# Substitutions in an antibody Fv against a DUF4873 protein

The target is a DUF4873 domain-containing protein from Mycobacteriaceae.

Target sequence: MNPVYDGPATIRVNDAVHGARVRLTGHLDPIDGRYHWRGMVFDCHIDATLRLPQQVSVSIGDRTSNGQLTETTPWGTHGVSGVGVPPYAVD

Starting Fv, with heavy and light chains each numbered sequentially: VH: QVQLQESGPGLVKPSQTLSLTCSFSGFSESPDSVPLGWIRQPSGKGLEWLAHILSYGRTSYNPSLKSRLTISKDTSKNQVSLKITSVTAADTAVYFCAHMSIELMGIDYWGQGTLVTVSS VL: DIQMTQSTSSLSASVGDRVTITCRASQSISNYLNWYQQKPGKAVKLLIYYADSLYSGVPSRFSGSGSGTDYTLTISSLQQEDFATYFCQQDYGRSVTFGQGTKLEIK

Modelled complex:
Amino acid sequence: MNPVYDGPATIRVNDAVHGARVRLTGHLDPIDGRYHWRGMVFDCHIDATLRLPQQVSVSIGDRTSNGQLTETTPWGTHGVSGVGVPPYAVD
Amino acid sequence: QVQLQESGPGLVKPSQTLSLTCSFSGFSESPDSVPLGWIRQPSGKGLEWLAHILSYGRTSYNPSLKSRLTISKDTSKNQVSLKITSVTAADTAVYFCAHMSIELMGIDYWGQGTLVTVSS
Amino acid sequence: DIQMTQSTSSLSASVGDRVTITCRASQSISNYLNWYQQKPGKAVKLLIYYADSLYSGVPSRFSGSGSGTDYTLTISSLQQEDFATYFCQQDYGRSVTFGQGTKLEIK
């Protein structure tokens, strides 16, 4: 399965802005009728004291979407997800 | 060419600390950036992840064993070490050093393994 | 902790057969699932990562599939050198966990 978006992104946590690479995919959920997007955040040096899950903003180019960072994987990457308009183009 | 070579004591008595060392070479990254970890396999059983040490010295441990594990890296010697305190017979296993490919989120190089037996 | 179950502990097949090995996760893992091959006396090899991506140098007769909780490894035409134990592994959660393995025996 290929991601819909794989590339640079900006993650805003509270007032701190972090550069990152993200791999995101999504779908229209047939149960709630809303777009659900999710994926993995790489190369993001988030404050180790930050409690997860945490509300974040994900920006790709001019698009910004609210989402949630989830727990850190053993690889040092972070899960991320959101509901609604994704931060990437859906054509 | 990538090489991972485990070195261990072979035999350890119960209640002692088990110390393992992995020598690594052949990676294009600097030694302090090479992500490495440890996995073990008791005889006739499955694989159990123990710990990773990642870039910037960040560590990640198996939660069920975390209180007994310490992973460290000596970049001057190109070595990663694992210590397991208070060993019992349940710690008898083949211990593997492994390279953690962050890009793939997978373990792309494994050492040959070293057997450690915990016995009186 | 996410439990990985390989319901078949051993499987017998002949050279040329199509073989499937299954793996089930205790919760959805969003395709963060890898497959490994272990042979006695040899280093463990990564075969498939991210459920269906073939690792470099792995023969094309190996393929992965699945989603959610159910994943499969397929060998399309079994070769003599494919005699091994196969493990699935997830890295979606807080810890890395492996299936208990499926030993493939060639008749």

All structures and outcomes here are computed predictions, untested by experiment.

1. With heavy S101T + light Y92W, the predicted interface is likely better than that of the starting design, and this mutant becomes the running best. Light Y92 only grazes target T73, whereas the tryptophan lies against target R38, G39 and M40. Its broad ring plausibly suits the flat surface over the glycine. Heavy T101 makes no lasting contact, although its contribution cannot be separated out.

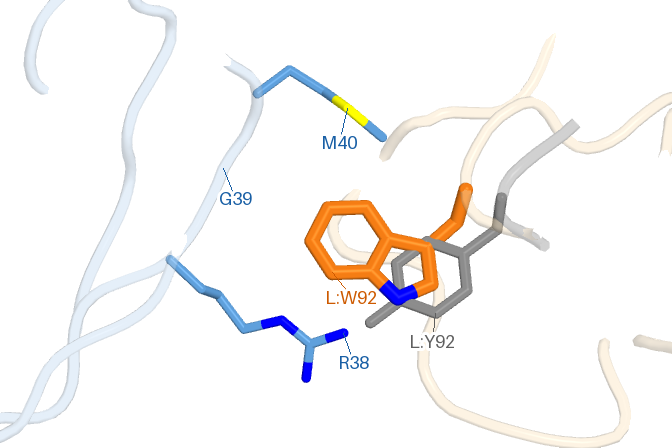
Light Y92W beside target R38, G39 and M40, with the old side chain gray, the new one orange and target residues blue. In every panel, a dashed line is a polar contact in that particular model; the text follows the consensus of the predictions, so the two can differ.

2. The predicted outcome of heavy M105L + light D52S is a large loss of binding, so neither substitution is kept. The leucine still meets target M40, F42 and W75 but misses T77, perhaps because it is shorter and branched. Light S52 keeps a hydrogen bond to the target M1 backbone but loses the packing there. Light S30 and W92 also let go of target R38.

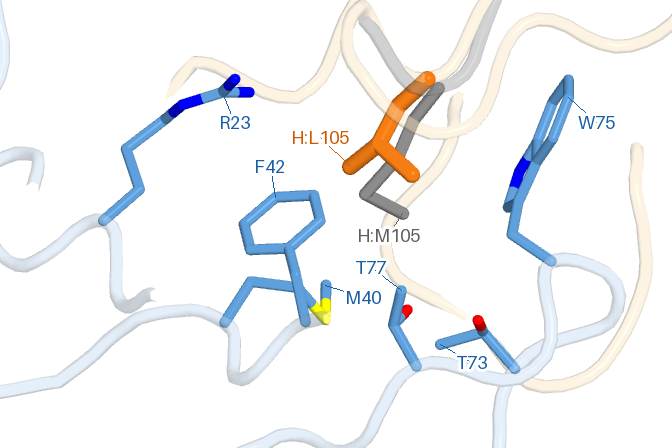
Heavy M105L among target M40, F42, W75 and T77.

3. In the model, light Y50I + R94M seems to leave complex formation unaffected, and the running best stays. The methionine trades a salt bridge with target E71 for packing along E71, T72 and T73, while the isoleucine keeps target R23 but loses P3. Elsewhere, light Y32 loses hydrogen bonds and heavy E103 gains a salt bridge with target R21, so gains and losses may cancel.

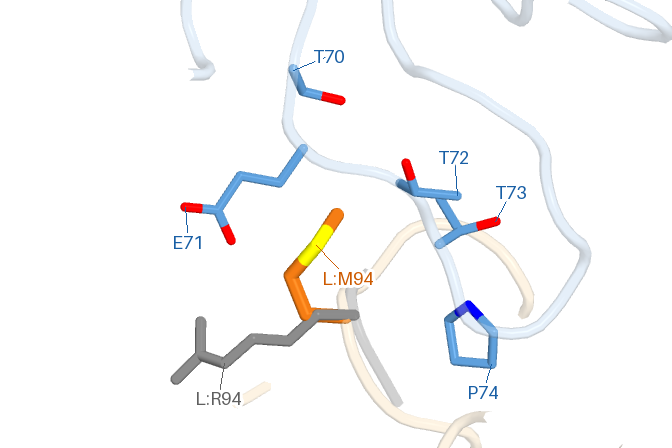
Light R94M beside target E71, T72 and T73.

4. The heavy M105P + light D91S mutant gains predicted affinity and becomes the running best. Proline retains packing against target M40, F42 and W75, and the neighboring heavy L104 backbone gains a hydrogen bond to target R23. The rigid ring may hold CDR-H3 in a suitable shape. Light S91 loses aspartate's hydrogen bond to target W75 but stays against it, possibly sparing the cost of burying a charge.

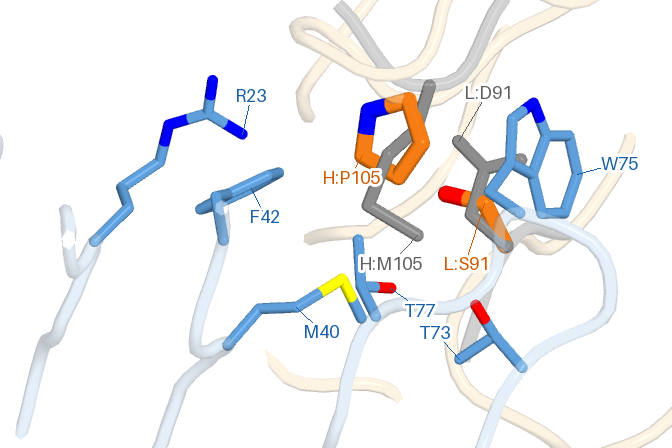
Heavy M105P and light D91S with target R23, M40, F42 and W75.

5. For heavy M100A + I107F + light S91V + W92I, the model expects binding to fall sharply, and the mutant is dropped. Heavy A100 nearly loses target W75, although heavy F107 now rests against it and light V91 adds a backbone hydrogen bond. Light I92 keeps only target M40, giving up R38 and G39. The smaller side chains may cost more than the new contacts repay.

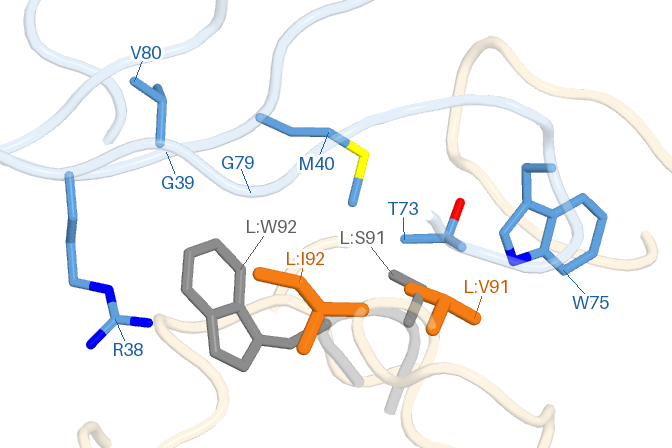
Light W92I and S91V with target R38, G39, M40 and W75.

6. The modelled interface for heavy Y56E + light S91G + W92S + V96I is likely far worse than that of the running best, which stands. The mutant cannot be placed reliably, so its contacts are unknown. Beforehand, heavy Y56 has no stable contact, while the three light residues together cover target R38 to M40, P74 and W75. Shrinking light 91 and 92 plausibly removes much of that support.

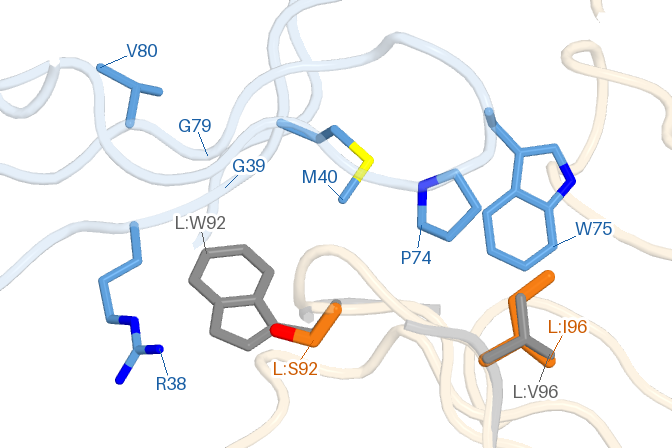
Light W92S and V96I, overlaid on the earlier pose, near target R38, M40, P74 and W75.

7. Heavy P105L + light W92G brings a large predicted loss of binding and is discarded. Glycine, with no side chain, merely brushes the target where tryptophan covered R38 to M40. Leucine meets the same residues as proline, but the heavy L104 backbone bond to target R23 disappears. New salt bridges from heavy E103 to target R21 and R23 apparently cannot compensate.

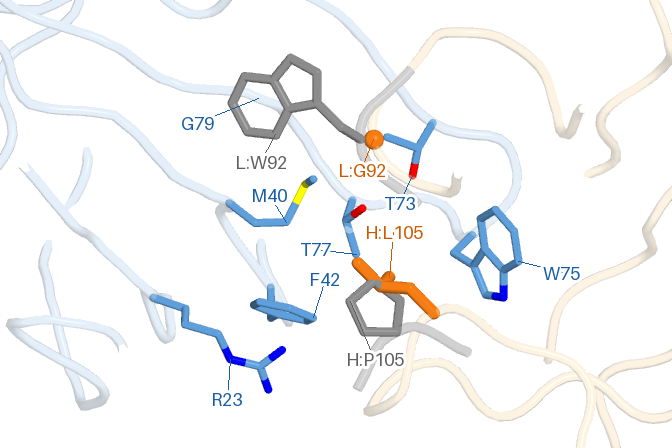
Heavy P105L and light W92G with target R23, M40, F42 and W75.

8. Relative to the running best, heavy D32S + T101N + I107L + light R94Q is predicted to favor complex formation, and all four substitutions carry forward. Heavy L107 settles against target W75, which isoleucine only skimmed, suggesting a better fit at equal size. Light Q94 hydrogen-bonds to the target E71 backbone, and heavy R58 gains packing against target T72. Heavy S32 and N101 make no lasting contact, and no single substitution can take the credit.

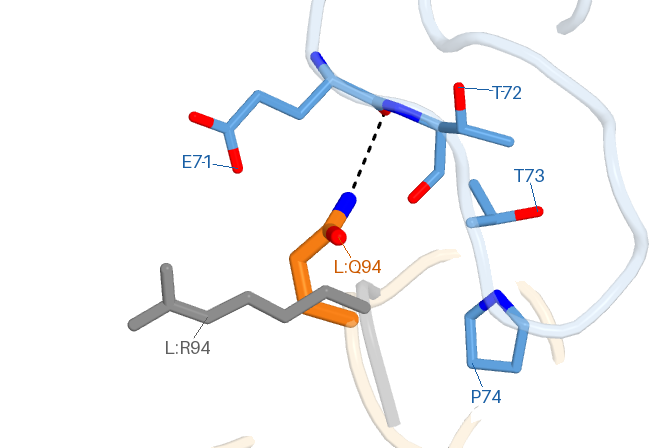
Light R94Q beside target E71, T72, T73 and P74.

9. The heavy M100Y + light N31Y mutant loses much of its predicted affinity and is set aside. Heavy Y100 contacts target W75 as methionine does, and light Y31 makes fuller contact with target T25, while light Y50 loses target V4. These contacts do not explain so large a drop.

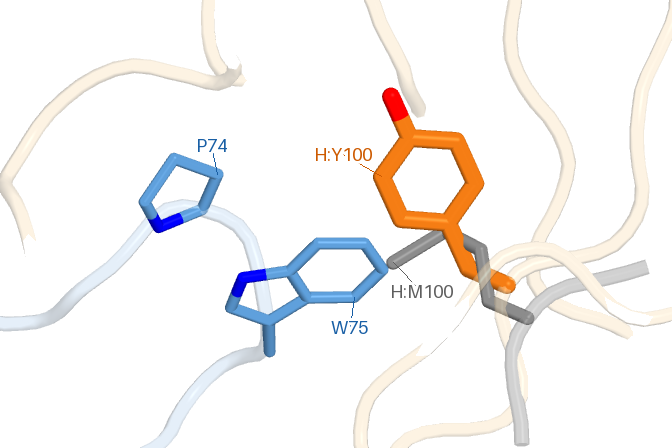
Heavy M100Y beside target P74 and W75.

10. For heavy P105L + L107F, binding is expected to fall steeply, leaving the running best unchanged. Both new side chains keep their predecessors' partners, but heavy H52 shifts from target W75 to P74, and heavy L104 loses its backbone bond to target R23. Leucine may reshape the loop, while phenylalanine may crowd the space around target W75.

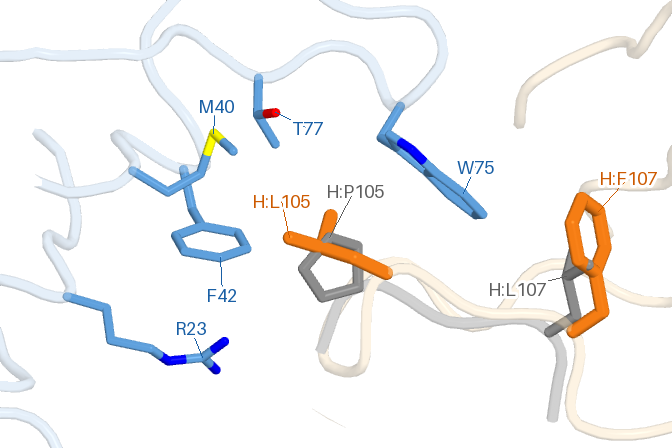
Heavy P105L and L107F with target R23, M40, F42 and W75.

11. With heavy L107F + light N31Y + Y32I + V96L, the computed interface is likely far worse, and the running best stands. No dependable pose emerges. In the running best, light Y32 hydrogen-bonds to the target backbone at R23 and M40 and lies against both, along with G39. Isoleucine has neither the hydroxyl nor the ring, a plausible cause, though the other substitutions may contribute.

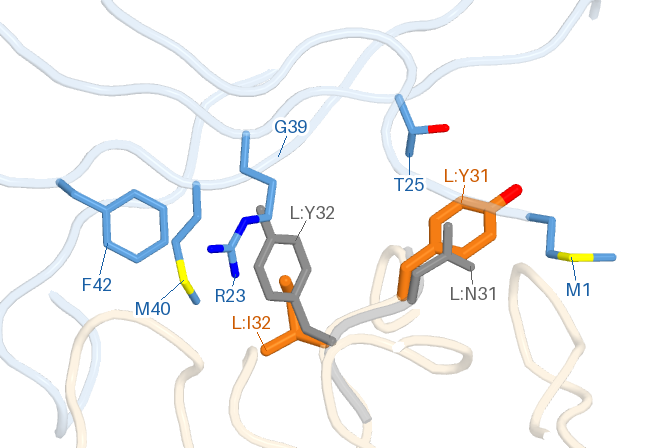
Light Y32I and N31Y, overlaid on the earlier pose, near target R23, T25, G39 and M40.

12. The computed outcome of heavy G106H + light Q94T is a large loss of binding, so neither is retained. Threonine touches target E71 but lacks glutamine's bond to its backbone. Histidine, like glycine, hardly reaches target W75, yet heavy L104 loses its bond to target R23 and heavy P105 leaves target M40. CDR-H3 may need glycine's backbone freedom here.

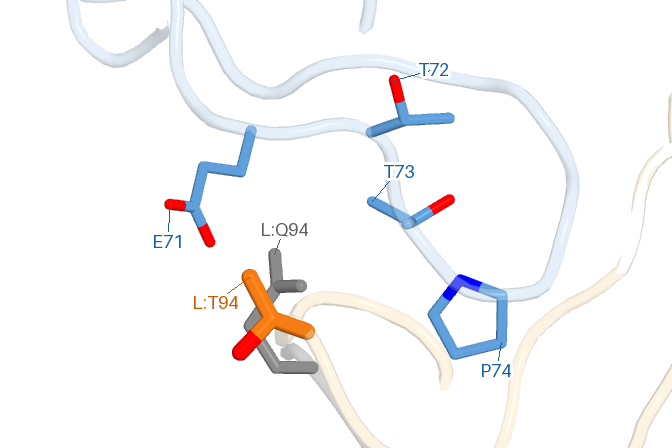
Light Q94T beside target E71, T72, T73 and P74.

13. In the prediction, heavy I102V + L104S seems to strongly disfavor complex formation, and the running best remains. Valine gains packing against target F42, but serine loses the backbone bond to target R23. The pose shifts, separating heavy W49, H52 and R58 from target P74, W75 and T72, respectively. Since serine has the same backbone atoms as leucine, the lost bond suggests altered loop placement.

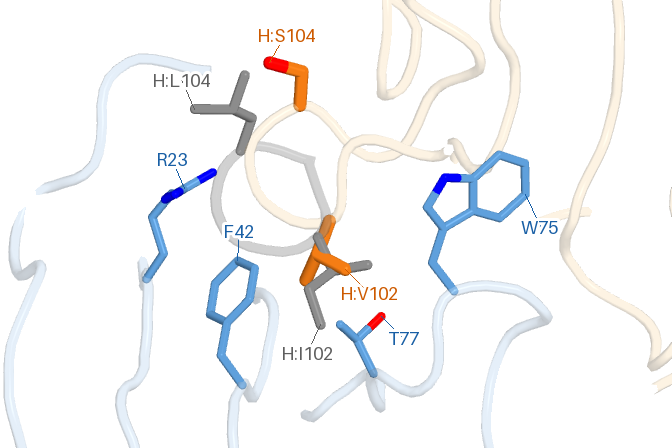
Heavy I102V and L104S with target R23, F42, W75 and T77.

14. The light Y50W + G93F mutant is predicted to lose a great deal of affinity and is not kept. Tryptophan contacts target V4 and R23 just as tyrosine does, and light 93 stays at the fringe of target T73 and P74. Light S91 even gains a backbone bond to target W75, so the contacts leave this result unexplained.

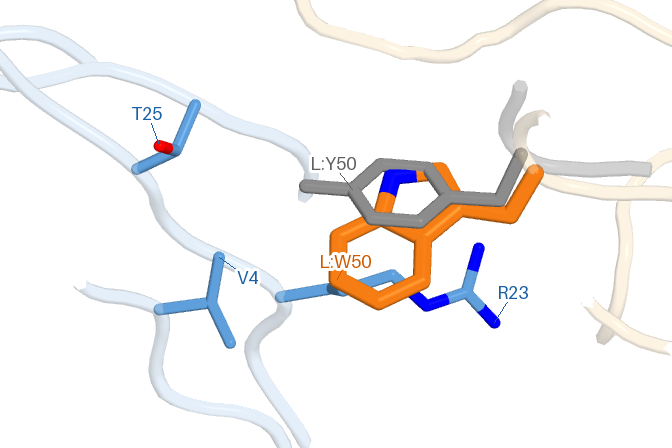
Light Y50W beside target V4, R23 and T25.

15. For heavy R58H + light V96M, the model expects binding to fall far below that of the running best, which stays. Histidine loses arginine's packing against target T72. Methionine keeps target P74 and W75, but nearby contacts rearrange: heavy H52 leaves target W75 for P74, and light Q94 loses its bond to target E71. The longer side chain may disturb an already snug fit.

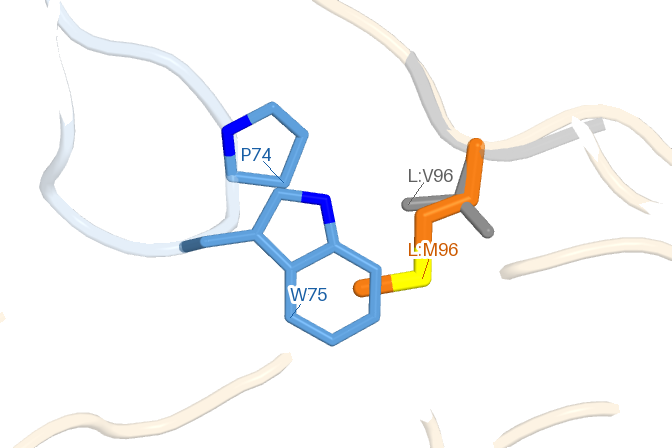
Light V96M beside target P74 and W75.

16. The predicted interface for heavy R58N + light Y50E + W92H + Q94L is likely far worse than that of the running best, and the mutant is dropped. Its placement is too uncertain to assign contacts. The replaced residues engage target T72, V4, R23, the R38 to M40 strand, G79 and E71, so several supports may fail together.

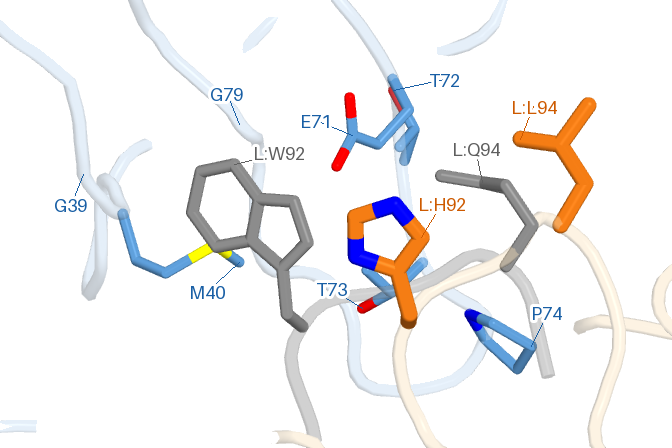
Light W92H and Q94L, overlaid on the earlier pose, near target G39, M40, E71 and G79.

17. Heavy M100A + L104E + P105L + light W92Y gives a large modelled loss of binding and is not adopted. Heavy L105 keeps proline's partners, but heavy A100 scarcely reaches target W75 and heavy E104 loses the bond to target R23. Light Y92 retains target M40 without R38, G39 or G79, suggesting that a smaller aromatic ring cannot span this patch.

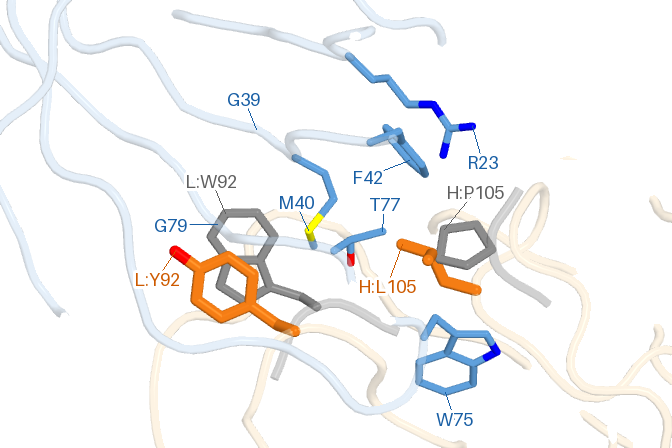
Heavy P105L and light W92Y with target G39, M40, F42, W75 and G79.

The best design overall is mutant 8, with a far better predicted interface than the starting Fv. Relative to the start, it carries heavy D32S + S101N + M105P + I107L + light D91S + Y92W + R94Q.

Final sequence: VH: QVQLQESGPGLVKPSQTLSLTCSFSGFSESPSSVPLGWIRQPSGKGLEWLAHILSYGRTSYNPSLKSRLTISKDTSKNQVSLKITSVTAADTAVYFCAHMNIELPGLDYWGQGTLVTVSS VL: DIQMTQSTSSLSASVGDRVTITCRASQSISNYLNWYQQKPGKAVKLLIYYADSLYSGVPSRFSGSGSGTDYTLTISSLQQEDFATYFCQQSWGQSVTFGQGTKLEIK

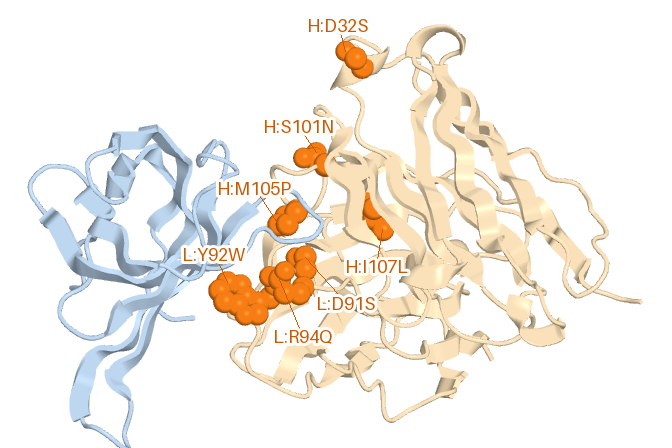
The whole final complex, with the target pale blue, the binder pale orange and side chains that differ from the start as orange spheres.

What does this target want from a binder? Because substitutions always come in groups, each preference is an inference. The predictions favor a close, largely nonpolar enclosure around target P74 and W75, built from heavy W49, H52, L54, M100, P105 and L107 with light S91 and V96. Within it, they favor proline at heavy 105, aliphatic side chains at heavy 100 and 107, and a small neutral residue at light 91.

Across target R38 to M40, the predictions favor tryptophan's broad ring at light 92 and a hydrogen-bonding tyrosine at light 32. Further hydrogen bonds link light S28 and S30 to target R38, light Q94 to the target E71 backbone, and the heavy L104 backbone to target R23. The starting salt bridges appear dispensable.

The predictions argue against replacing light W92, placing leucine at heavy 105, or enlarging heavy 107 or light 96. They also disfavor alanine or tyrosine at heavy 100, and CDR-H3 changes that break the backbone bond to target R23.